User: The target is a DUF1499 domain-containing protein from the Bacteroidota/Chlorobiota group.

Target sequence: MQLSSCFQLILFTMISVTSGPGSAHEAPGQNPNPLEPCPGTPNCHIAEIAFSERPELVFDKLVQALRSTGAESVSPEPGRLYVAAVYKIPLFGYRDDVTAQVVSGENGETTLFIRSASRVGHSDLGVNQRRVKRILNTLQKL

Starting nanobody, numbered sequentially: QVQLVESGGGLVQPGRSLRLSCAASGYDFDWNAHAWYRQAPGKQRELVASIFSDTFTLYADSVKGRFTISRDNGKNTVYLQMNSLKPEDTAVYYCNVQAPRYWGQGTQVTVSS

Folding the sequences together gives this model.
């Protein structure tokens, strides 16, 4: 009687093990990105980064990094751990917008969501991607 | 379709080293954040290291100074160099990409005398 049940459990377990080695699958319980998605144009970049630090500390460092990387304005909403910043491009007075939000996840994980996008045009020669990199590099030094 | 394939796990003695690799495809590797997580028996999955681009890296306190996360954009691969391994590092190690959020199947690391 027990042998028959054990064989069926082994078979089901082995079938489960054969489902897609090397394939990626979505992680359960991850927070959705609260920021407006990018429209698919090169002049918008969106990223999310996992941190081991507390959400409030990551947010404080983010605000300081935005101020240190030449934002023309920085508008934090601390109650939401949200911040908006504007970067003025010297040529022709164009402006790029950065929005970011820090979210507390399961098990005390912290996720930083950040979006950098030009207000107009289509191409940015990688400016928005490089801005996100510069902000994060500044943040990690604080 | 997103694929994340971990390799390089195994059984090693304390004090030895292992290098994990995560080969990735099916998404924009270059400007995405990646991470290594681990899960020991009876414990919750925890962040080990995070990387964005080639210059932003972050480590859990328990691995600082012993582990190094890196990436090779030419090979679409993320690495975890694990030096001075301890029995407490025994876990399944998972490669993770943050956007889109996907996990590999994991590779077992066992540190035992």
């Amino acid at each position: 009687m027990q042998l028959s049940s054990c064989f069926q459990l082994i078979l089901f377990t082995m079938i489960s093990v054969t489902s897609g080695p090397g394939s990626a699958h979505e992680a359960p319980g991850q927070n959705p990105n609260p920021l407006e998605p990018c429209p698919g144009t090169p002049n918008c970049h969106i990223a999310e980064i996992a941190f081991s630090e507390r959400p409030e500390l990551v947010f404080d460092k983010l605000v300081q990094a935005l101020r240190s990387t030449g934002a023309e304005s920085v508008s934090p909403e601390p109650g939401r751990l949200y911040v908006a910043a504007v970067y003025k491009i010297p040529l022709f007075g164009y402006r790029d917008d950065v929005t970011a939000q820090v979210v507390s996840g399961e098990n005390g994980e912290t996720t930083l969501f950040i979006r950098s996008a030009s207000r107009v045009g289509h191409s940015d020669l990688g400016v928005n991607q490089r801005r996100v990199k510069r902000i994060l590099n500044t943040l990690q030094k604080l | 379709q997103v694929q994340l394939v971990e390799s390089g796990g195994g059984l090693v003695q304390p004090g030895r080293s292992l290098r994990l690799s995560c080969a990735a495809s099916g998404y924009d590797f270059d400007w995405n954040a990646h991470a290594w997580y681990r899960q020991a028996p009876g414990k919750q999955r925890e962040l080990v290291a995070s990387i964005f681009s080639d210059t932003f890296t972050l480590y859990a306190d328990s691995v600082k100074g012993r582990f190094t996360i890196s990436r090779d954009n030419g090979k679409n691969t993320v690495y975890l160099q694990m030096n001075s391994l301890k029995p407490e590092d025994t876990a399944v190690y998972y490669c993770n990409v943050q956007a889109p959020r996907y996990w590999g199947q994991g590779t077992q690391v066992t540190v035992s005398s």

Reply: Every structure and effect on binding here is a computational prediction, not a measurement.

User: Consider F52L with Y102K. The binder's CDR2 Phe52 packs against target Ile49, Val132, Lys133 and Leu136, and its CDR3 Tyr102 against target Ala24, His25 and Glu26. Does the pair raise, lower or preserve binding?

Reply: It sharply lowers predicted binding, leaving no reliable pose. Leucine may underfill a largely hydrophobic patch, but either mutation could be responsible.

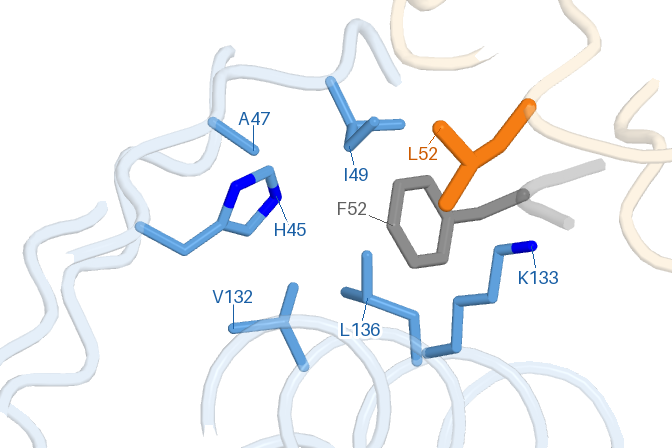
F52L near target Ile49, Val132 and Leu136, with the old side chain gray, the new orange and target residues blue. Dashes in these pictures mark polar contacts in a single prediction; the description keeps to bonds found in a majority of the models.

User: In CDR2, Ser53 touches target Lys133, and Phe56 lies against target Ile49, Phe51, Leu136 and Gln140. Would an S53D, F56L variant lose grip?

Reply: Yes, its predicted grip loosens greatly, and no placement is convincing. Leucine may fit the hydrophobic surface poorly, though the aspartate could also contribute.

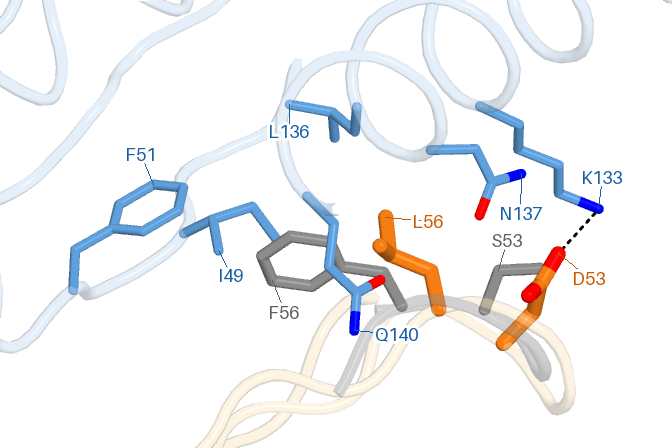
S53D and F56L near target Phe51, Lys133 and Leu136.

User: What would you expect from F56L with A99S? Ala99, in CDR3, rests on target Glu48.

Reply: Probably much weaker binding, again without a dependable pose. F56L is the shared suspect, though it is not tested alone.

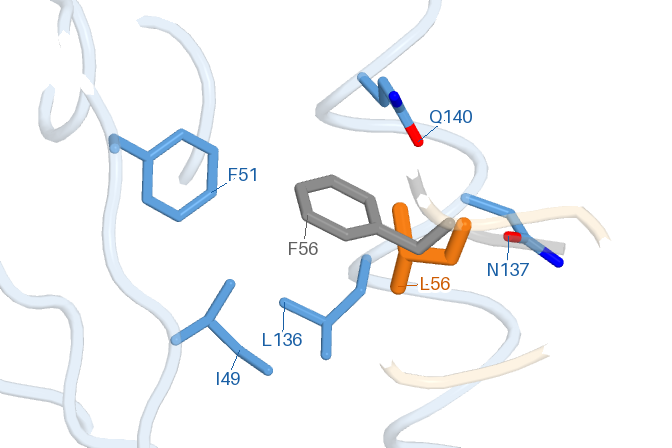
F56L near target Ile49, Phe51 and Leu136.

User: CDR2's Ser50 hydrogen-bonds to the backbone of target Ala50, while CDR3's Arg101 touches target Gln30 and forms a salt bridge with Glu48. Is S50N with R101D favourable?

Reply: No, it is predicted to be very unfavourable, with no settled pose. Aspartate may repel target Glu48, and asparagine may crowd the strand.

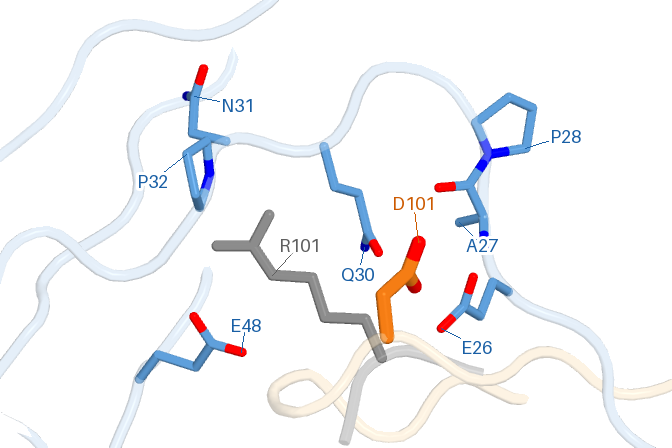
R101D overlaid on the incumbent's pose, near target Gln30 and Glu48.

User: CDR1's Trp31 covers target His45, Gln129 and Lys133. CDR2's Thr55 touches target Lys133 and hydrogen-bonds to Asn137 and, through its backbone, Gln140. Tighter or looser after W31D and T55G?

Reply: Far looser in the prediction, which finds no trustworthy pose. The pair removes a large ring and a hydroxyl, and either loss could matter.

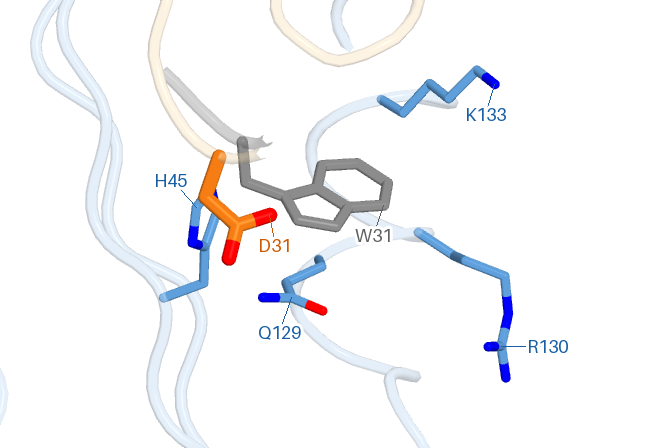
W31D overlaid on the incumbent's pose, near target His45, Gln129 and Lys133.

User: CDR1's Ala33 sits on target Ile49, and CDR3's Gln98 on target Glu48. Would I regret ordering A33E with Q98V?

Reply: Probably; predicted binding gets much worse and the pose is uncertain. A bulkier, charged residue against hydrophobic Ile49 is one plausible cause. The starting design remains the incumbent.

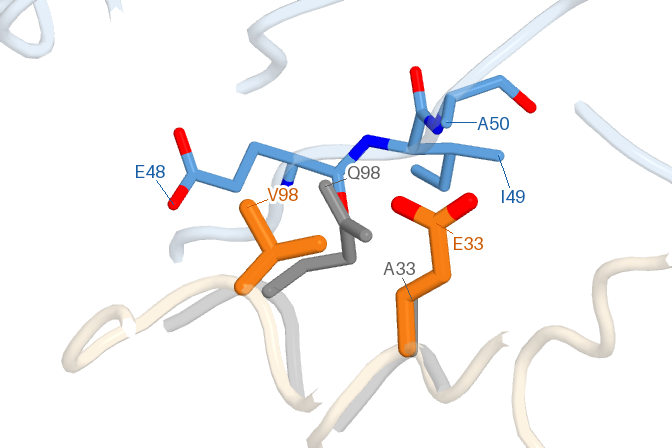
A33E and Q98V overlaid on the incumbent's pose, near target Glu48 and Ile49.

User: Consider F56Y with L58S. Both CDR2 residues currently pack on target Phe51. Does binding rise, fall or hold?

Reply: It is predicted to hold about level, so the incumbent stays. Tyr56 keeps target Ile49, Phe51 and Gln140 but loses Leu136. Ser58 hydrogen-bonds to target Ser52, including its backbone, perhaps offsetting lost packing.

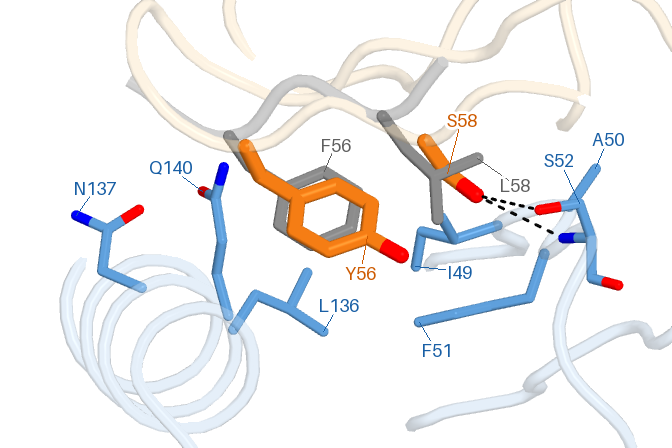
F56Y and L58S near target Phe51, Ser52 and Gln140.

User: Would W31D with F52Y lose grip? Binder Trp31 still covers target His45, Gln129 and Lys133, and Phe52 the patch around target Val132.

Reply: No, its predicted grip tightens, and it becomes the incumbent. Tyr52 keeps the old packing, adds target Ala47 and hydrogen-bonds to His45, while Asp31 hydrogen-bonds to target Gln129. Tyrosine seems suited to a hydrophobic patch with a polar rim, though the credit cannot be divided. W31D is tolerated here, which casts suspicion on the earlier T55G.

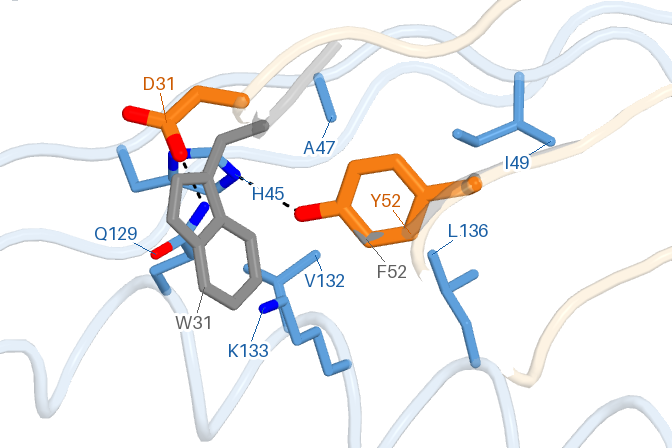
W31D and F52Y near target His45, Gln129 and Leu136.

User: Binder Arg101 now touches target Asn31, and Tyr102 lies along target Ala24 to Glu26. What should R101A with Y102V do?

Reply: Probably weaken binding. Ala101 touches target Gly29, and Val102 has no lasting contact. The shorter side chains likely cover this target loop less well, even though binder Trp103 picks up target Pro28.

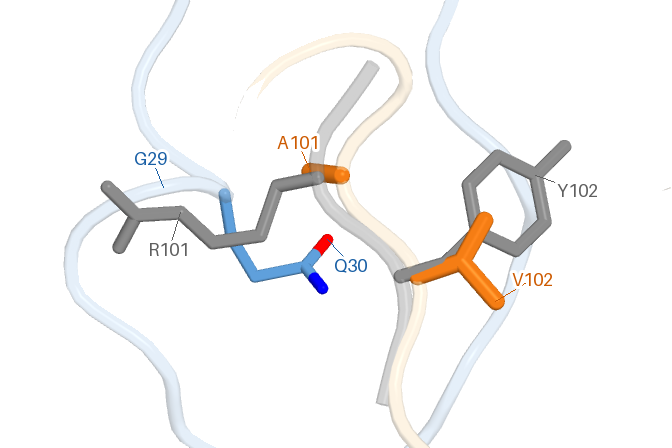
R101A and Y102V near target Gly29 and Gln30, with the old binder overlaid.

User: Neither Asp28 in CDR1 nor Pro100 in CDR3 touches the target consistently. Is D28N with P100K favourable?

Reply: Yes, it is predicted to be favourable, and both carry forward. Neither new residue makes steady contact, so direct interactions do not explain the gain. Binder Asn96 and Gln98 gain hydrogen bonds to target Gln30, and Gln98 another to the backbone of target Ala50. Replacing proline may let CDR3 settle differently.

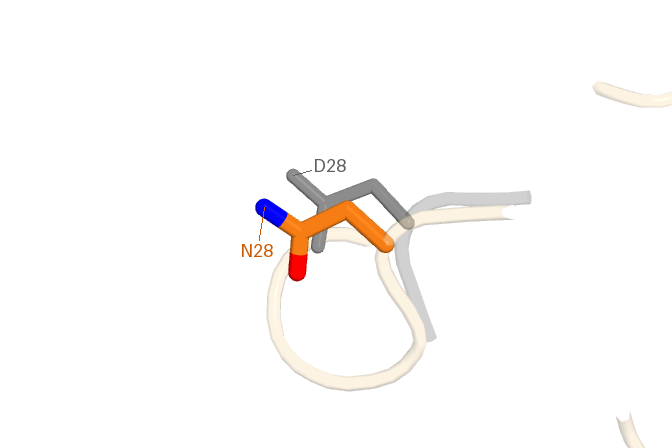
D28N, with no target residue close enough to draw.

User: Binder Asp31 hydrogen-bonds to target Gln129, and Thr55 to target Asn137 and Gln140. Tighter or looser after D31N and T55N?

Reply: Much looser, as modelled, with no reliable pose. Position 31 also works as uncharged tryptophan, so I suspect the loss of Thr55, without proof.

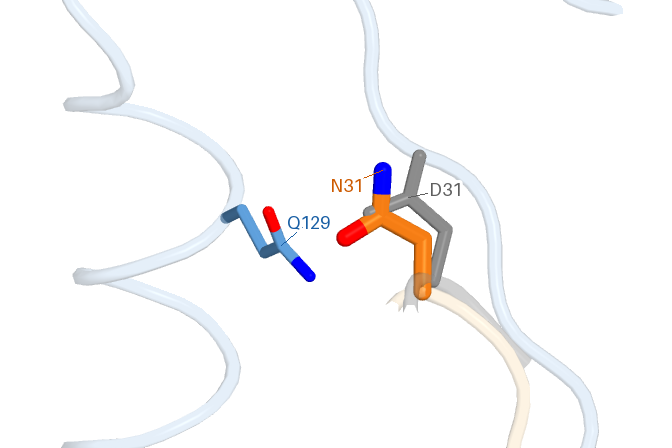
D31N overlaid on the incumbent's pose, near target Gln129.

User: Binder Tyr52 spans target His45 and the hydrophobic patch, while Phe56 touches target Phe51, Leu136 and Gln140. Would I regret Y52G with F56Y?

Reply: Probably; predicted binding falls steeply and the nanobody adopts a different pose. Gly52 only grazes target Arg67, and Tyr56 lands on target Phe59, Val63, Pro76 and Pro78. Since F56Y was tolerated earlier, losing the ring at 52 is the likelier cause.

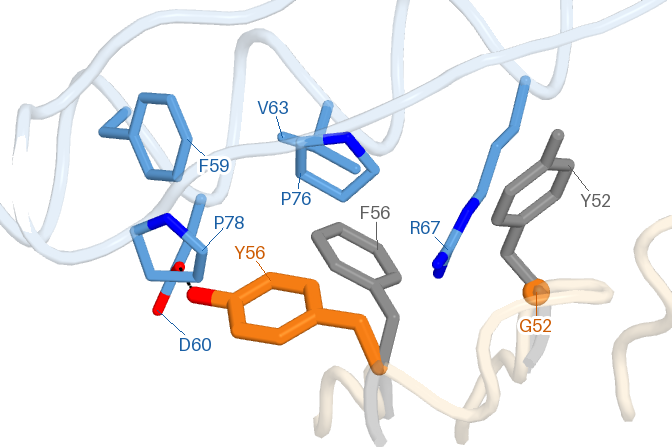
Y52G and F56Y near target Phe59, Val63 and Arg67, with the old binder overlaid.

User: Consider S53T with F56T. Binder Ser53 just brushes target Asn137, and Phe56 has the same partners. Is binding raised, lowered or preserved?

Reply: Greatly lowered in the prediction, with no convincing placement. Threonine may offer too little surface at 56, though the extra methyl at 53 could also interfere.

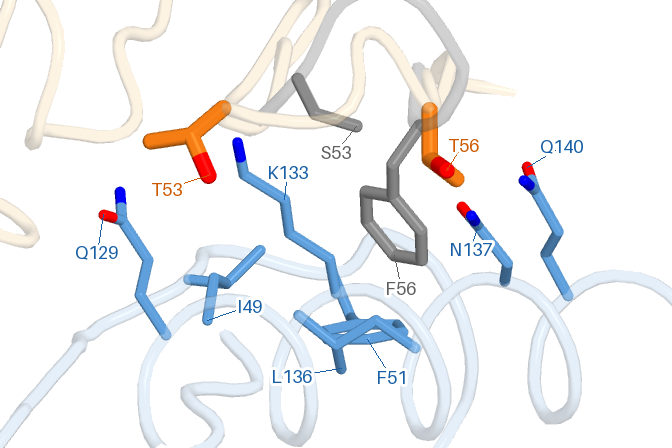
S53T and F56T overlaid on the incumbent's pose, near target Phe51, Leu136 and Asn137.

User: Would S50I with T55A lose grip? Binder Ser50 hydrogen-bonds to target Ala50, and Thr55 to target Asn137 and Gln140.

Reply: Yes, the modelled grip loosens badly and the pose is unresolved. Both hydroxyls disappear, probably taking their hydrogen bonds with them.

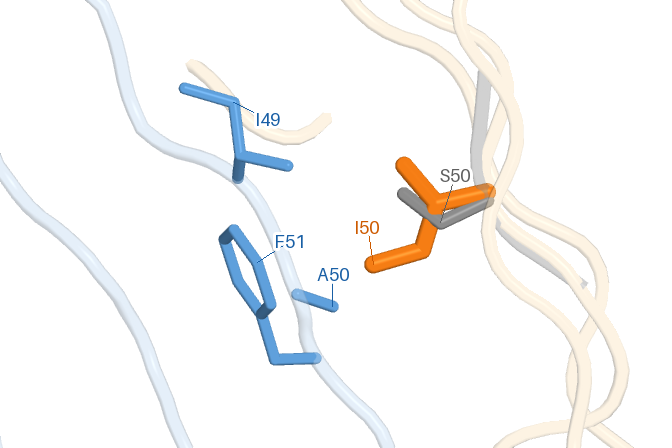
S50I overlaid on the incumbent's pose, near target Ile49, Ala50 and Phe51.

User: What do you expect from F56I with L58S? Binder Phe56 touches target Phe51, Leu136 and Gln140, and Leu58 touches target Phe51.

Reply: Probably stronger binding, making this the incumbent. Ile56 packs against the target helix at Lys133, Leu136 and Asn137. Ser58 keeps target Phe51 and adds hydrogen bonds to Ser52. Isoleucine's shape may suit the helix better than leucine's, although their accompanying mutations differ. L58S with F56Y was neutral on an earlier background, so neither mutation earns sole credit.

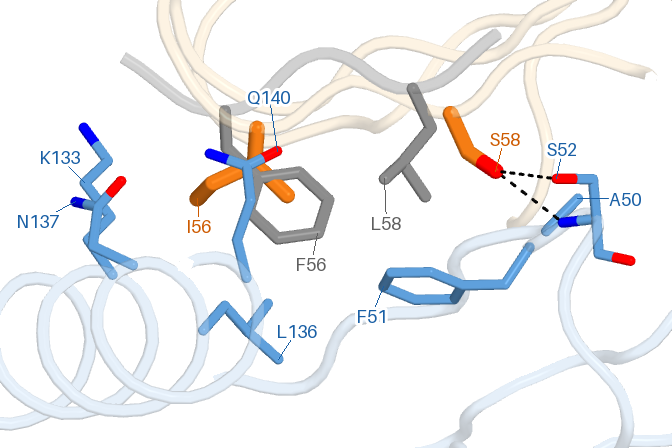
F56I and L58S near target Phe51, Ser52 and Leu136.

User: Binder Ser53 now touches target Lys133, and Ile56 lies on that same helix. Is S53E with I56E favourable?

Reply: No, it is computed to be unfavourable. Both glutamates form salt bridges with target Lys133, and Glu53 hydrogen-bonds to target Gln129. However, binder Asp31 and Ser58 lose their hydrogen bonds. Crowding acids around one lysine, with one against hydrophobic Leu136, may cost more than it returns.

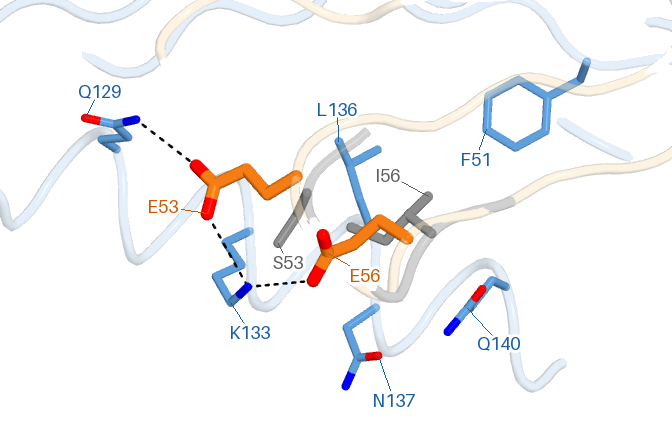
S53E and I56E near target Gln129, Lys133 and Leu136.

User: CDR1's Asp30 forms a salt bridge with target Lys133, and binder Ser50 packs on and hydrogen-bonds to target Ala50. Tighter or looser after D30E and S50R?

Reply: Predicted to be far looser, without a dependable pose. D30E keeps its charge, so arginine crowding the strand seems likelier, consistent with the other larger replacements of Ser50.

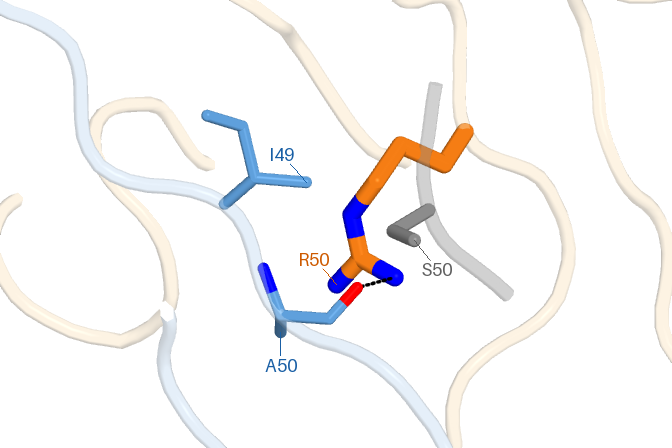
S50R near target Ile49 and Ala50.

User: Binder Ile56 packs on the helix. Arg101 now hydrogen-bonds to the backbone of target Ala27 and Asn31, touches Pro32 and pairs with Glu48. Would I regret I56T with R101E?

Reply: Probably; expected binding is much worse, and no pose is reliable. Threonine reduces hydrophobic surface and glutamate may repel target Glu48, so either could be responsible.

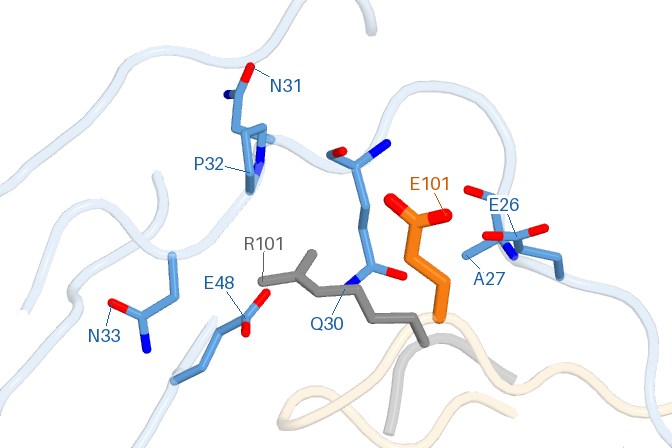
R101E overlaid on the incumbent's pose, near target Asn31, Pro32 and Glu48.

User: Which design comes out best, and what does this target want?

Reply: The best carries D28N, W31D, F52Y, F56I, L58S and P100K. It is predicted to bind far better than the start, with a confidently modelled interface.

Its sequence: QVQLVESGGGLVQPGRSLRLSCAASGYNFDDNAHAWYRQAPGKQRELVASIYSDTITSYADSVKGRFTISRDNGKNTVYLQMNSLKPEDTAVYYCNVQAKRYWGQGTQVTVSS

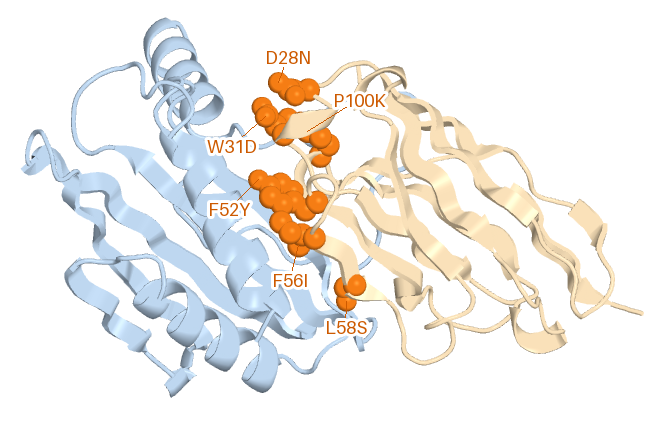
The final complex, with the target pale blue, the binder pale orange and side chains that differ from the start as orange spheres.

The predictions favour a CDR2 that spans the target's strand and helix. Binder position 52 suits an aromatic ring, with tyrosine covering target Ile49, Val132 and Leu136 while reaching His45. Position 56 suits isoleucine or an aromatic ring. Small hydroxyl side chains fit at 50, 55 and 58, facing target Ala50, Asn137 and Ser52 respectively.

Around that core, the favoured design has Asp30 pairing with target Lys133, Asp31 bonding to target Gln129, Arg101 pairing with target Glu48, and Tyr102 on target Ala24. Asn28 and Lys100 may help indirectly.

Because the mutations come in pairs, individual blame remains an inference. Still, the predictions argue against shrinking 52 or 102, enlarging 50, replacing Thr55, and putting leucine or threonine at 56. They also disfavour acidic residues at binder positions 33, 53, 56 and 101, even where a new salt bridge forms.